Scientist: The target is the cobalamin biosynthesis protein CbiX from Planctomycetota, possibly just one domain of it: MQISPDAPQKLGIVIVDHGSRRAESNDLLLEIVQQFREASDYAIVEPAHMELAEPSIADAFAKCAQQGATQIVVHPYFLSPGRHWHEDIPNLAAEAAANHPGLRYEVTAPLGPHPLMLKIIEERIEDCLGQG

The starting antibody Fv, with heavy (HC) and light (LC) chains each numbered sequentially, is: VH: DVQLQESGPSLVKPSQTLSLTCSVTGDSIEDHIWSWIRKFPGNRLEYMGYVFLSGSAYYNPSLKSRISITRDTSKNQYYLDLNSVTTEDTATYYCANLARGYWGQGTLVTVSA VL: DIVLTQSPATLSVTPGNSVSLSCRASQSVFRYLHWYQQKSHESPRLLIKAARKLMSGIPSRFSGSGSGTDFTLSINSVETEDFGMYFCQQGFPYPKTFGGGTKLEIK

In silico complex, binder last:
């Protein structure tokens, strides 16, 4: 799909993890994406796996473009930034974007580390100890 | 074009299992979270839980081990089972896709001897 | 569980006047607060998603505002078709919870 520079801006969100050969692991990302769609007002939210499973980042970009996205924000759903992972996601996003002339994209920081993760850790410990 | 419809008995005796079916038309159930919500007399709404891909599910802790939500993709249906019901389970039961704001018509289930 | 407190419980209004309905959460829900309308013998109808997003097919006289713990649904120039129950619902965390409702009725 070719995007005119004068087209209205429409945002797509791609939430990407590493991917796994285990379907249950991949389904967890899909479930988080559905929960995010339910709670938020973002109109276009698509999951992706960096490798090993569908949908790929390229598949997610195509789905966003099919829904009319003119800008994509890619969020790496990783617990920590690896130098390797920082390079791989931007490279794969660039490859995916090349198939959609005029589409802009940005890559966010990974999910972690983040101060809220400390609260999550504490809550999990409290639940285990029966103190919640 | 997506439509949801609840079906099942309108009267259930205490201690029995309440079983309901949600039939979905216009889209596949595989790609979405599908929820059950109930509305008690007096207009109090309670989120009961959901089912998702591969049969993963969430259940409201208030229902503990009494609840089961399952699906059958070949029939494009998902189900609610609520065990050991009491008169306090009398409510209108709704199936829903909350992300899109689609709700069924609701079905009143009365629990009475 | 997040407790949502709606006020007033009943709001009587003459058609043509404007109203505001309040929903207050017991702790922050960020923007994850939704508004529903439910008329007698009908299923809930999603009006406003994530505090402010007007859903397709909902008249522009409806609007939502707020974040954190305090949320408002506004109806400018109430029409006779608007009478009924209004519920807020928090969308995260689980379990999702609902407010007790505000009944909007003709004065």
């Amino acid at each position: 799909m070719q995007i005119s520079p004068d087209a209205p801006q429409k945002l797509g969100i791609v939430i990407v993890d590493h991917g796994s050969r285990r379907a249950e692991s991949n389904d967890l990302l899909l479930e988080i994406v559905q929960q995010f769609r339910e709670a938020s007002d973002y109109a276009i939210v698509e999951p992706a796996h960096m490798e090993l499973a569908e949908p790929s980042i390229a598949d997610a970009f195509a789905k966003c473009a099919q829904q009319g996205a003119t800008q994509i924000v890619v969020h790496p759903y990783f617990l920590s930034p690896g130098r390797h992972w920082h390079e791989d996601i931007p490279n794969l996003a660039a490859e995916a974007a090349a198939n959609h002339p005029g589409l802009r994209y940005e890559v966010t920081a990974p999910l972690g580390p983040h101060p809220l993760m400390l609260k999550i850790i504490e809550e999990r410990i409290e639940d285990c100890l029966g103190q919640g | 074009d997506v439509q949801l419809q609840e079906s099942g008995p309108s009267l259930v005796k205490p201690s029995q299992t309440l079983s309901l079916t949600c039939s979905v038309t216009g889209d596949s159930i595989e790609d979405h979270i599908w929820s059950w919500i109930r509305k008690f007399p007096g207009n109090r709404l309670e989120y009961m839980g959901y089912v998702f891909l591969s049969g993963s599910a969430y259940y409201n802790p208030s229902l503990k081990s009494r609840i089961s939500i399952t699906r059958d993709t070949s029939k494009n249906q998902y189900y609610l089972d609520l065990n050991s019901v009491t008169t306090e389970d009398t409510a209108t039961y709704y199936c829903a896709n909350l992300a899109r704001g689609y709700w069924g018509q609701g079905t009143l289930v009365t629990v009475s001897a | 569980d997040i407790v949502l407190t709606q006020s007033p419980a009943t709001l009587s209004v003459t058609p043509g006047n404007s109203v505001s309905l309040s929903c207050r959460a017991s702790q922050s829900v960020f923007r994850y607060l939704h508004w529903y309308q439910q008329k007698s013998h009908e299923s809930p109808r999603l009006l406003i998603k994530a505090a402010r997003k007007l859903m397709s097919g909902i008249p522009s006289r409806f609007s939502g505002s707020g974040s954190g713990t305090d949320f408002t649904l506004s109806i400018n120039s109430v029409e006779t078709e608007d009478f009924g129950m209004y519920f807020c619902q928090q969308g995260f965390p689980y379990p999702k919870t609902f407010g007790g409702g505000t009944k909007l009725e003709i004065k």

Colleague: Every structure and binding effect we discuss is a computational prediction, not a measurement.

Scientist: Does the first mutation, LC K96Y, strengthen the hold on the target?

Colleague: No, predicted binding gets much weaker. Lys96, in CDR-L3, forms a salt bridge with Glu38 on a target helix. Tyrosine removes that positive charge, which probably explains why the variant finds no reliable binding position.

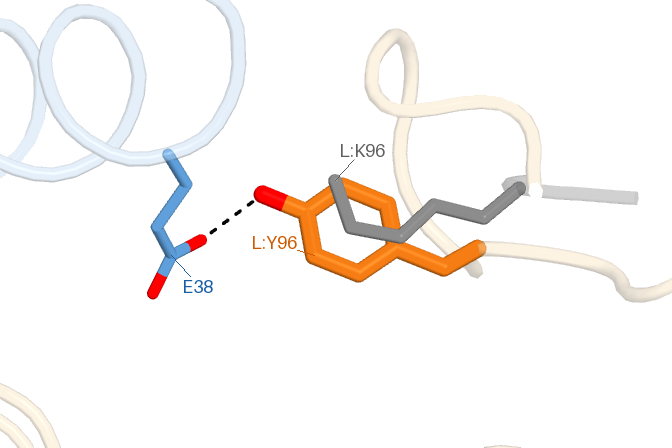
LC K96Y beside target Glu38, with the old side chain gray, the new one orange and target residues blue. Here and below, any dashes link polar atoms that lie close in one sampled model; only those that persist from model to model count as bonds in the text.

Scientist: Judge HC Y50I with HC A99N: does binding drop?

Colleague: Yes, it is predicted to drop sharply. Tyr50 in CDR-H2 hydrogen-bonds to target Glu31 and Gln35, while Ala99 in CDR-H3 rests against target Glu38. Isoleucine cannot make those bonds, and asparagine is larger and more polar than alanine. No convincing complex emerges, and either mutation could be responsible.

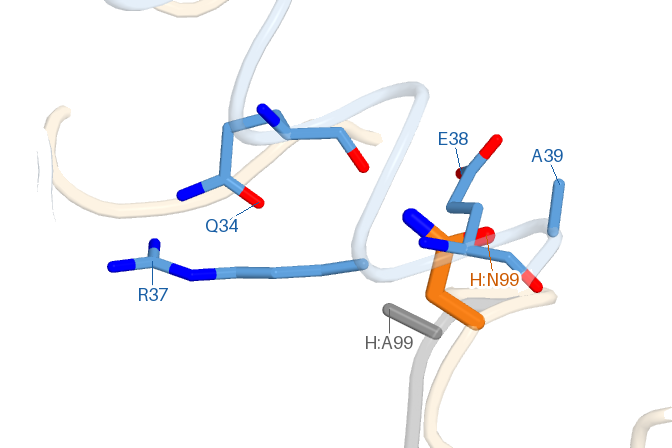
HC A99N, overlaid on the reference pose, near target Gln34, Arg37, Glu38 and Ala39.

Scientist: So if I introduce HC G55R, does binding go down?

Colleague: No, it goes up in the prediction. Gly55 in CDR-H2 has no lasting contact, whereas arginine reaches target Glu24 and forms a salt bridge, the likely source of the gain. This variant becomes the reference, the design that new mutations build on and are compared with.

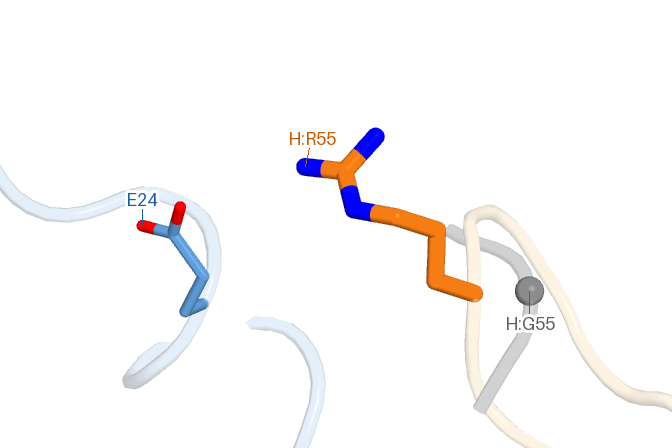
HC G55R with target Glu24.

Scientist: Is the interaction likely to be reinforced by HC H32Q?

Colleague: No, it is expected to stay about as it is. Histidine and glutamine at this CDR-H1 position both merely graze target Gln34, so little seems to be at stake. The reference keeps His32.

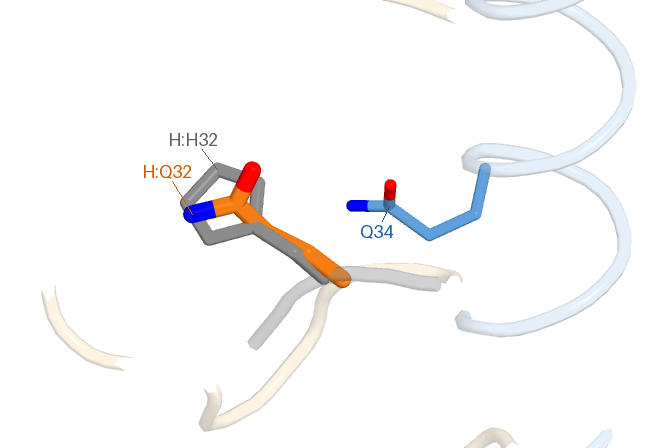
HC H32Q next to target Gln34.

Scientist: Does HC Y50L strengthen binding?

Colleague: No, modelled binding is far weaker, with no dependable pose. Leucine lacks both the ring that lies against target Glu31 and the hydroxyl that bonds to Glu31 and Gln35. Losing Tyr50 is thus damaging by itself, and a purely hydrophobic replacement seems ill suited to this polar patch.

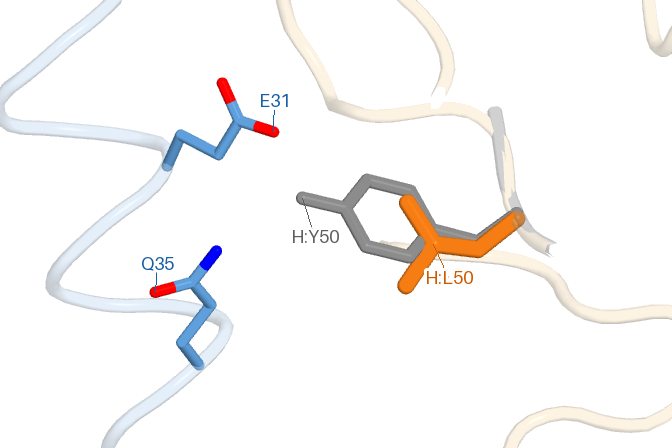
HC Y50L, overlaid on the reference pose, with target Glu31 and Gln35.

Scientist: And with HC S35D, does binding drop?

Colleague: Yes, steeply, by the prediction. Ser35 in CDR-H1 just brushes target Glu38, and aspartate keeps no stable contact, plausibly because the two negative charges repel. HC Arg55 gains a salt bridge to target Asp27, but HC Ala99 loses its contact with target Arg37, and LC Lys49 its bond to the backbone of target Ser40.

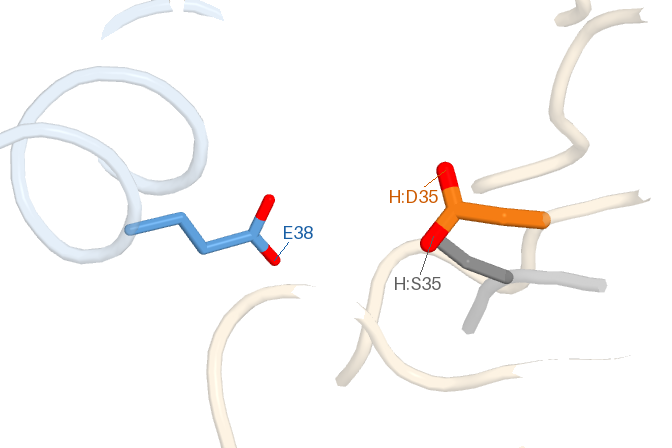
HC S35D near target Glu38.

Scientist: If I introduce LC Y94S, does binding go down?

Colleague: Yes, it is computed to fall. Tyr94 in CDR-L3 leans on target Gln35 and hydrogen-bonds to Glu38. Serine keeps a hydroxyl but is apparently too short to reach either. HC Ala99 also leaves target Arg37, and LC Lys53 loses its bond to the backbone of target Asp41.

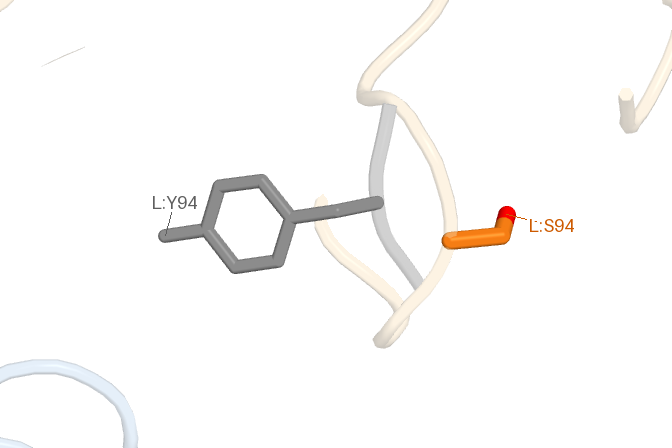
LC Y94S, with the reference overlaid on the variant's pose and no target residue near enough to draw.

Scientist: Are HC R55S and LC P93G together likely to reinforce the interaction?

Colleague: No, they are predicted to undermine it. Serine gives up the salt bridge to target Glu24, and LC Ala50 comes away from target Ser40. Neither proline nor glycine at CDR-L3 position 93 has a persistent contact, though glycine could loosen the loop. The lost bridge is a plausible cause, but the trial cannot separate the mutations.

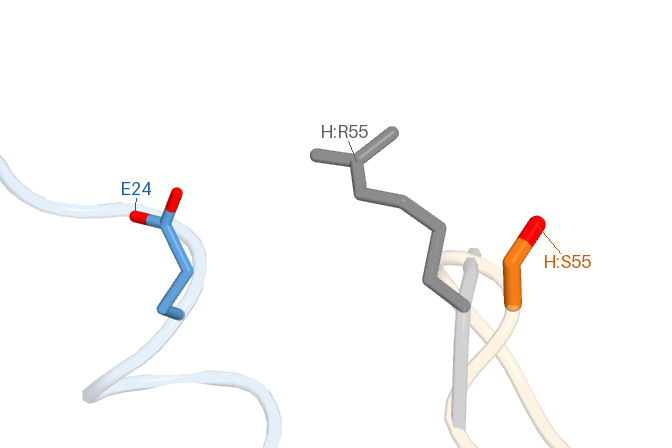
HC R55S with target Glu24.

Scientist: Does LC Y32P with LC H34V tighten the hold?

Colleague: No, predicted binding is much weaker, and the binder has no convincing placement. Both positions are in CDR-L1, facing the point where the target helix ends. Tyr32 covers target Ala39 and Ser40, and His34 also touches Ala39. Removing both rings probably strips away that cover, and proline may bend the loop as well.

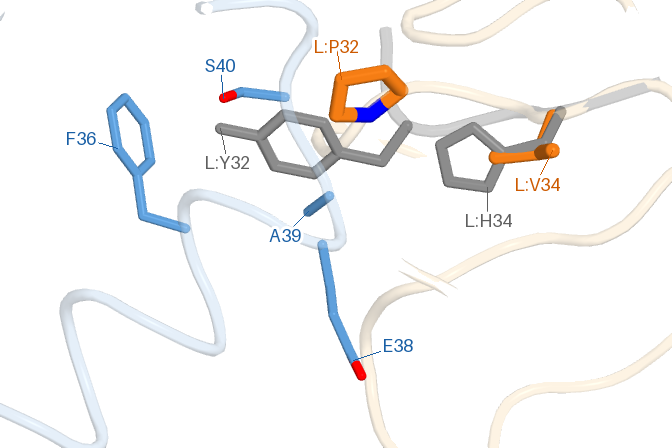
LC Y32P and H34V, overlaid on the reference pose, with target Phe36, Glu38, Ala39 and Ser40.

Scientist: Judge HC R55K with LC K49N: does binding drop?

Colleague: Yes, the predicted drop is large. Lysine at HC 55 keeps the charge but not the bridge to target Glu24. LC Lys49, a framework residue, bonds to the backbone of target Arg37 and Ser40 and lies against Glu38, while the shorter asparagine keeps only the Ser40 bond. The HC Ala99 contact with target Arg37 and the LC Lys53 bond to target Asp41 also go. Either mutation, or both, could be the cause.

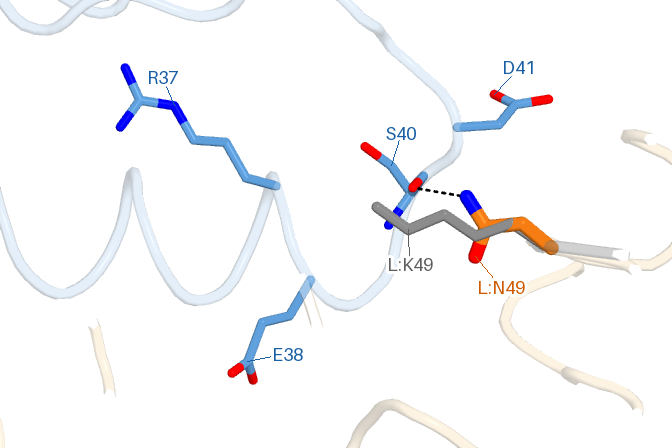
LC K49N among target Arg37, Glu38, Ser40 and Asp41.

Scientist: So if I introduce HC I33H and HC A99Y, does binding go down?

Colleague: Yes, it drops in the model. Histidine in CDR-H1 keeps isoleucine's packing against target Gln34 and Glu38 and adds hydrogen bonds to Glu31 and Glu38. Tyr99 still touches target Arg37 and bonds to the Ala43 backbone, but leaves Glu38.

Nearby, HC His32 settles against target Gln34, HC Asp31 trades its backbone bond with Gln34 for a salt bridge to target Arg37, and HC Tyr50 loses its bond to target Gln35. The new contacts may come at the expense of better ones, though neither mutation can be singled out.

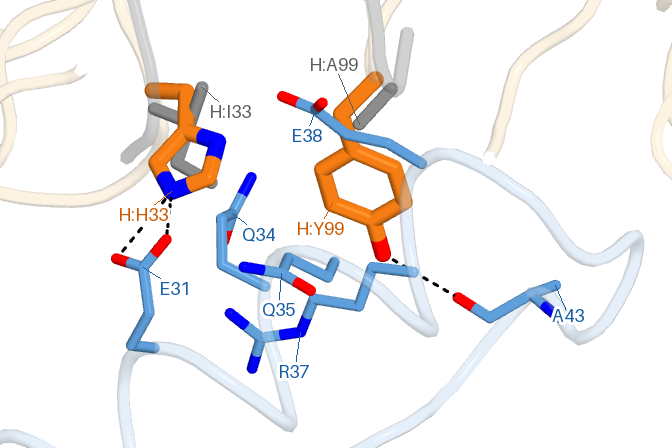
HC I33H and A99Y with target Glu31, Gln34, Gln35, Arg37, Glu38 and Ala43.

Scientist: Is LC H34Y likely to reinforce the interaction?

Colleague: No, it is expected to weaken it. Tyrosine keeps histidine's contact with target Ala39 and adds hydrogen bonds to the backbone of Glu38 and Ala39, while HC Ala99 loses target Arg37. The larger ring may nudge the helix, but the contacts don't clearly explain the result.

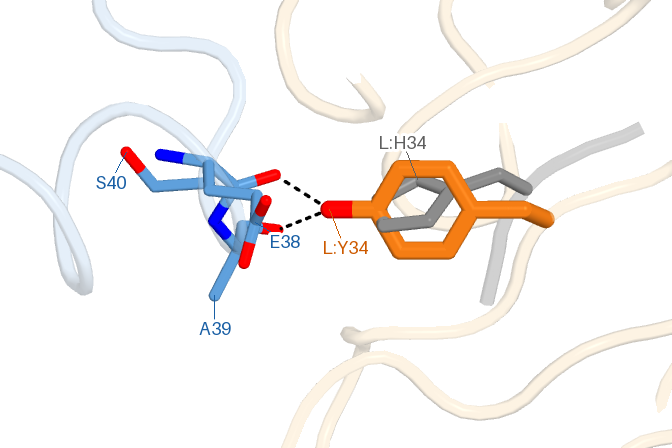
LC H34Y with target Glu38, Ala39 and Ser40.

Scientist: Does LC G91Y strengthen binding?

Colleague: No, computed binding is far weaker. Gly91 in CDR-L3 sits just within reach of target Ala39, and with tyrosine no trustworthy pose appears. There is probably too little room for an aromatic ring.

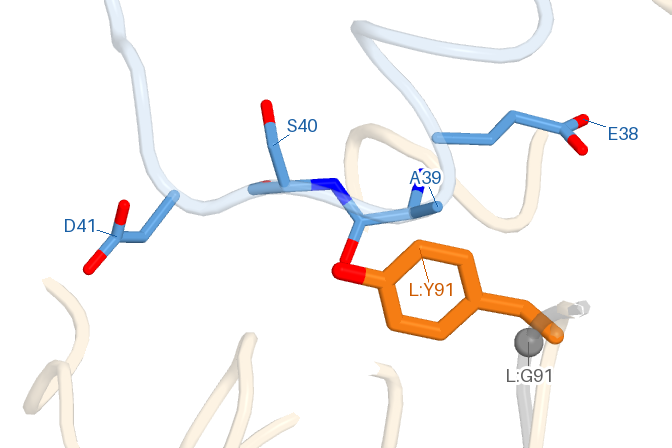
LC G91Y, overlaid on the reference pose, with target Glu38, Ala39, Ser40 and Asp41.

Scientist: How about LC Y32R: does binding drop?

Colleague: Yes, heavily, according to the prediction, and the complex becomes uncertain. Tyrosine lays a flat ring over target Ala39 and Ser40. Arginine is flexible and charged, presumably a poor match for those small, neutral residues.

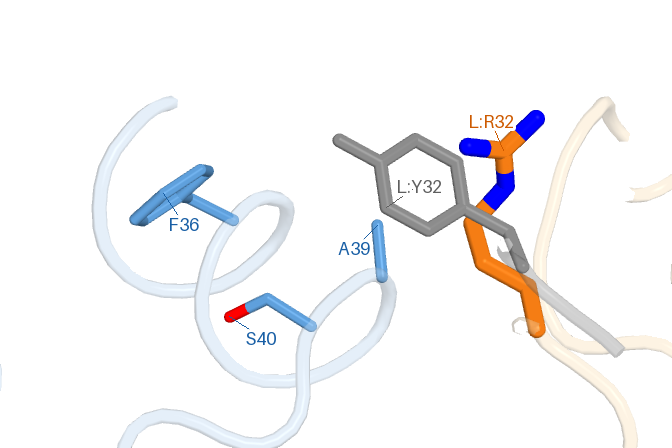
LC Y32R near target Phe36, Ala39 and Ser40.

Scientist: And if I introduce LC Y32L, does binding go down?

Colleague: Yes, predicted binding falls a long way, again without a settled pose. Being hydrophobic is apparently not enough to cover target Ala39 and Ser40. With proline and arginine in mind too, I infer that the ring's broad shape matters, and perhaps its hydroxyl.

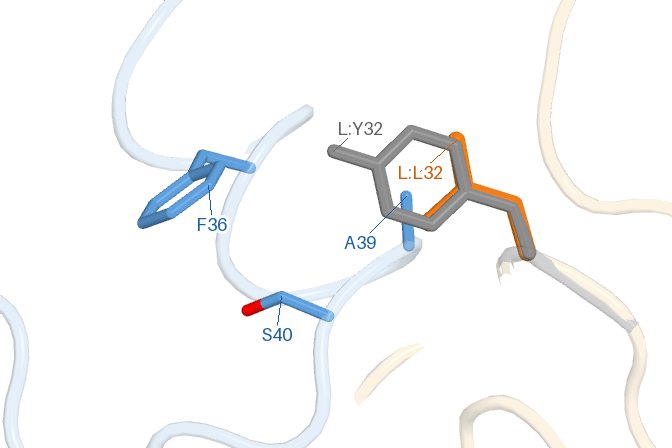
LC Y32L, overlaid on the reference pose, with target Phe36, Ala39 and Ser40.

Scientist: Is the interaction likely to be reinforced by LC K53H with LC G91A?

Colleague: Yes, the prediction has it reinforced, and this becomes the reference. Histidine in CDR-L2 stays against target Asp41 but gives up lysine's bond to its backbone. Ala91 turns glycine's glancing touch into packing against target Ala39, and LC His34 gains a bond to the backbone of target Glu38. A methyl group may fill a gap too small for tyrosine, but neither mutation is tested alone.

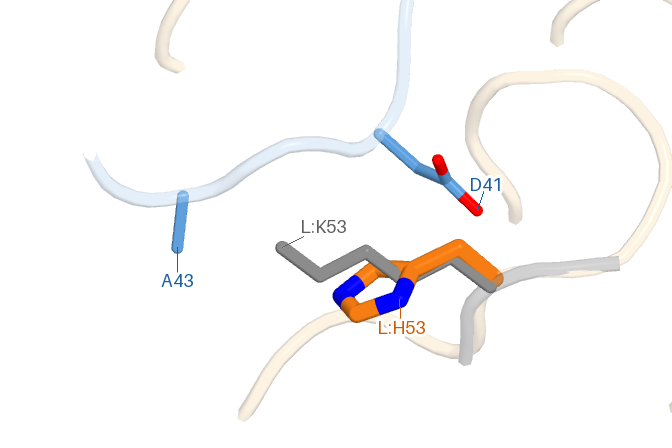
LC K53H with target Asp41 and Ala43.

Scientist: Which design is best overall?

Colleague: That one, carrying HC G55R, LC K53H and LC G91A: VH: DVQLQESGPSLVKPSQTLSLTCSVTGDSIEDHIWSWIRKFPGNRLEYMGYVFLSRSAYYNPSLKSRISITRDTSKNQYYLDLNSVTTEDTATYYCANLARGYWGQGTLVTVSA VL: DIVLTQSPATLSVTPGNSVSLSCRASQSVFRYLHWYQQKSHESPRLLIKAARHLMSGIPSRFSGSGSGTDFTLSINSVETEDFGMYFCQQAFPYPKTFGGGTKLEIK

It is predicted to bind better than the starting design, with moderate confidence in the interface. The bridge from HC Arg55 to target Glu24 is not among its final contacts, so that pairing is less certain.

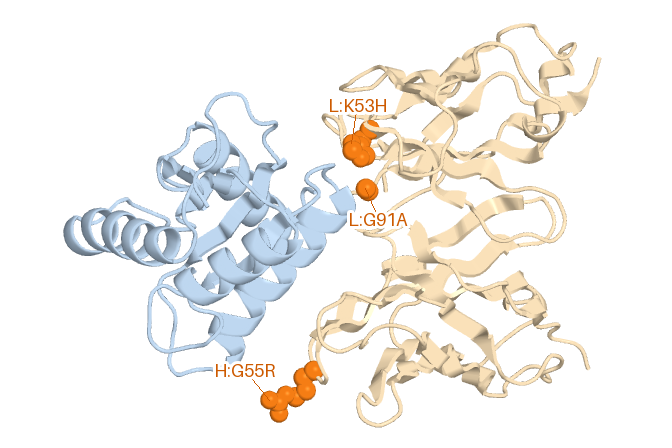
The whole final complex, with the target pale blue, the binder pale orange and side chains that differ from the start as orange spheres.

Scientist: So what does this target want from a binder?

Colleague: The predictions favor a close fit along its helix from Asp27 to Ala39 and the loop just beyond. Target Glu38 is central, with a positive charge at LC 96 and a tyrosine at LC 94 as partners. Target Glu31 and Gln35 favor tyrosine at HC 50, beside HC Phe52 and Leu53, which also lie on the helix. The helix end favors tyrosine at LC 32, histidine at LC 34 and a small residue at LC 91. More tentatively, arginine suits HC 55, lysine LC 49 and histidine LC 53.

They disfavor acid near target Glu38, bulk near target Ala39, and trading the interface tyrosines for smaller or non-aromatic side chains. Extra hydrogen bonds are no guarantee of better predicted binding, especially when existing contacts are displaced.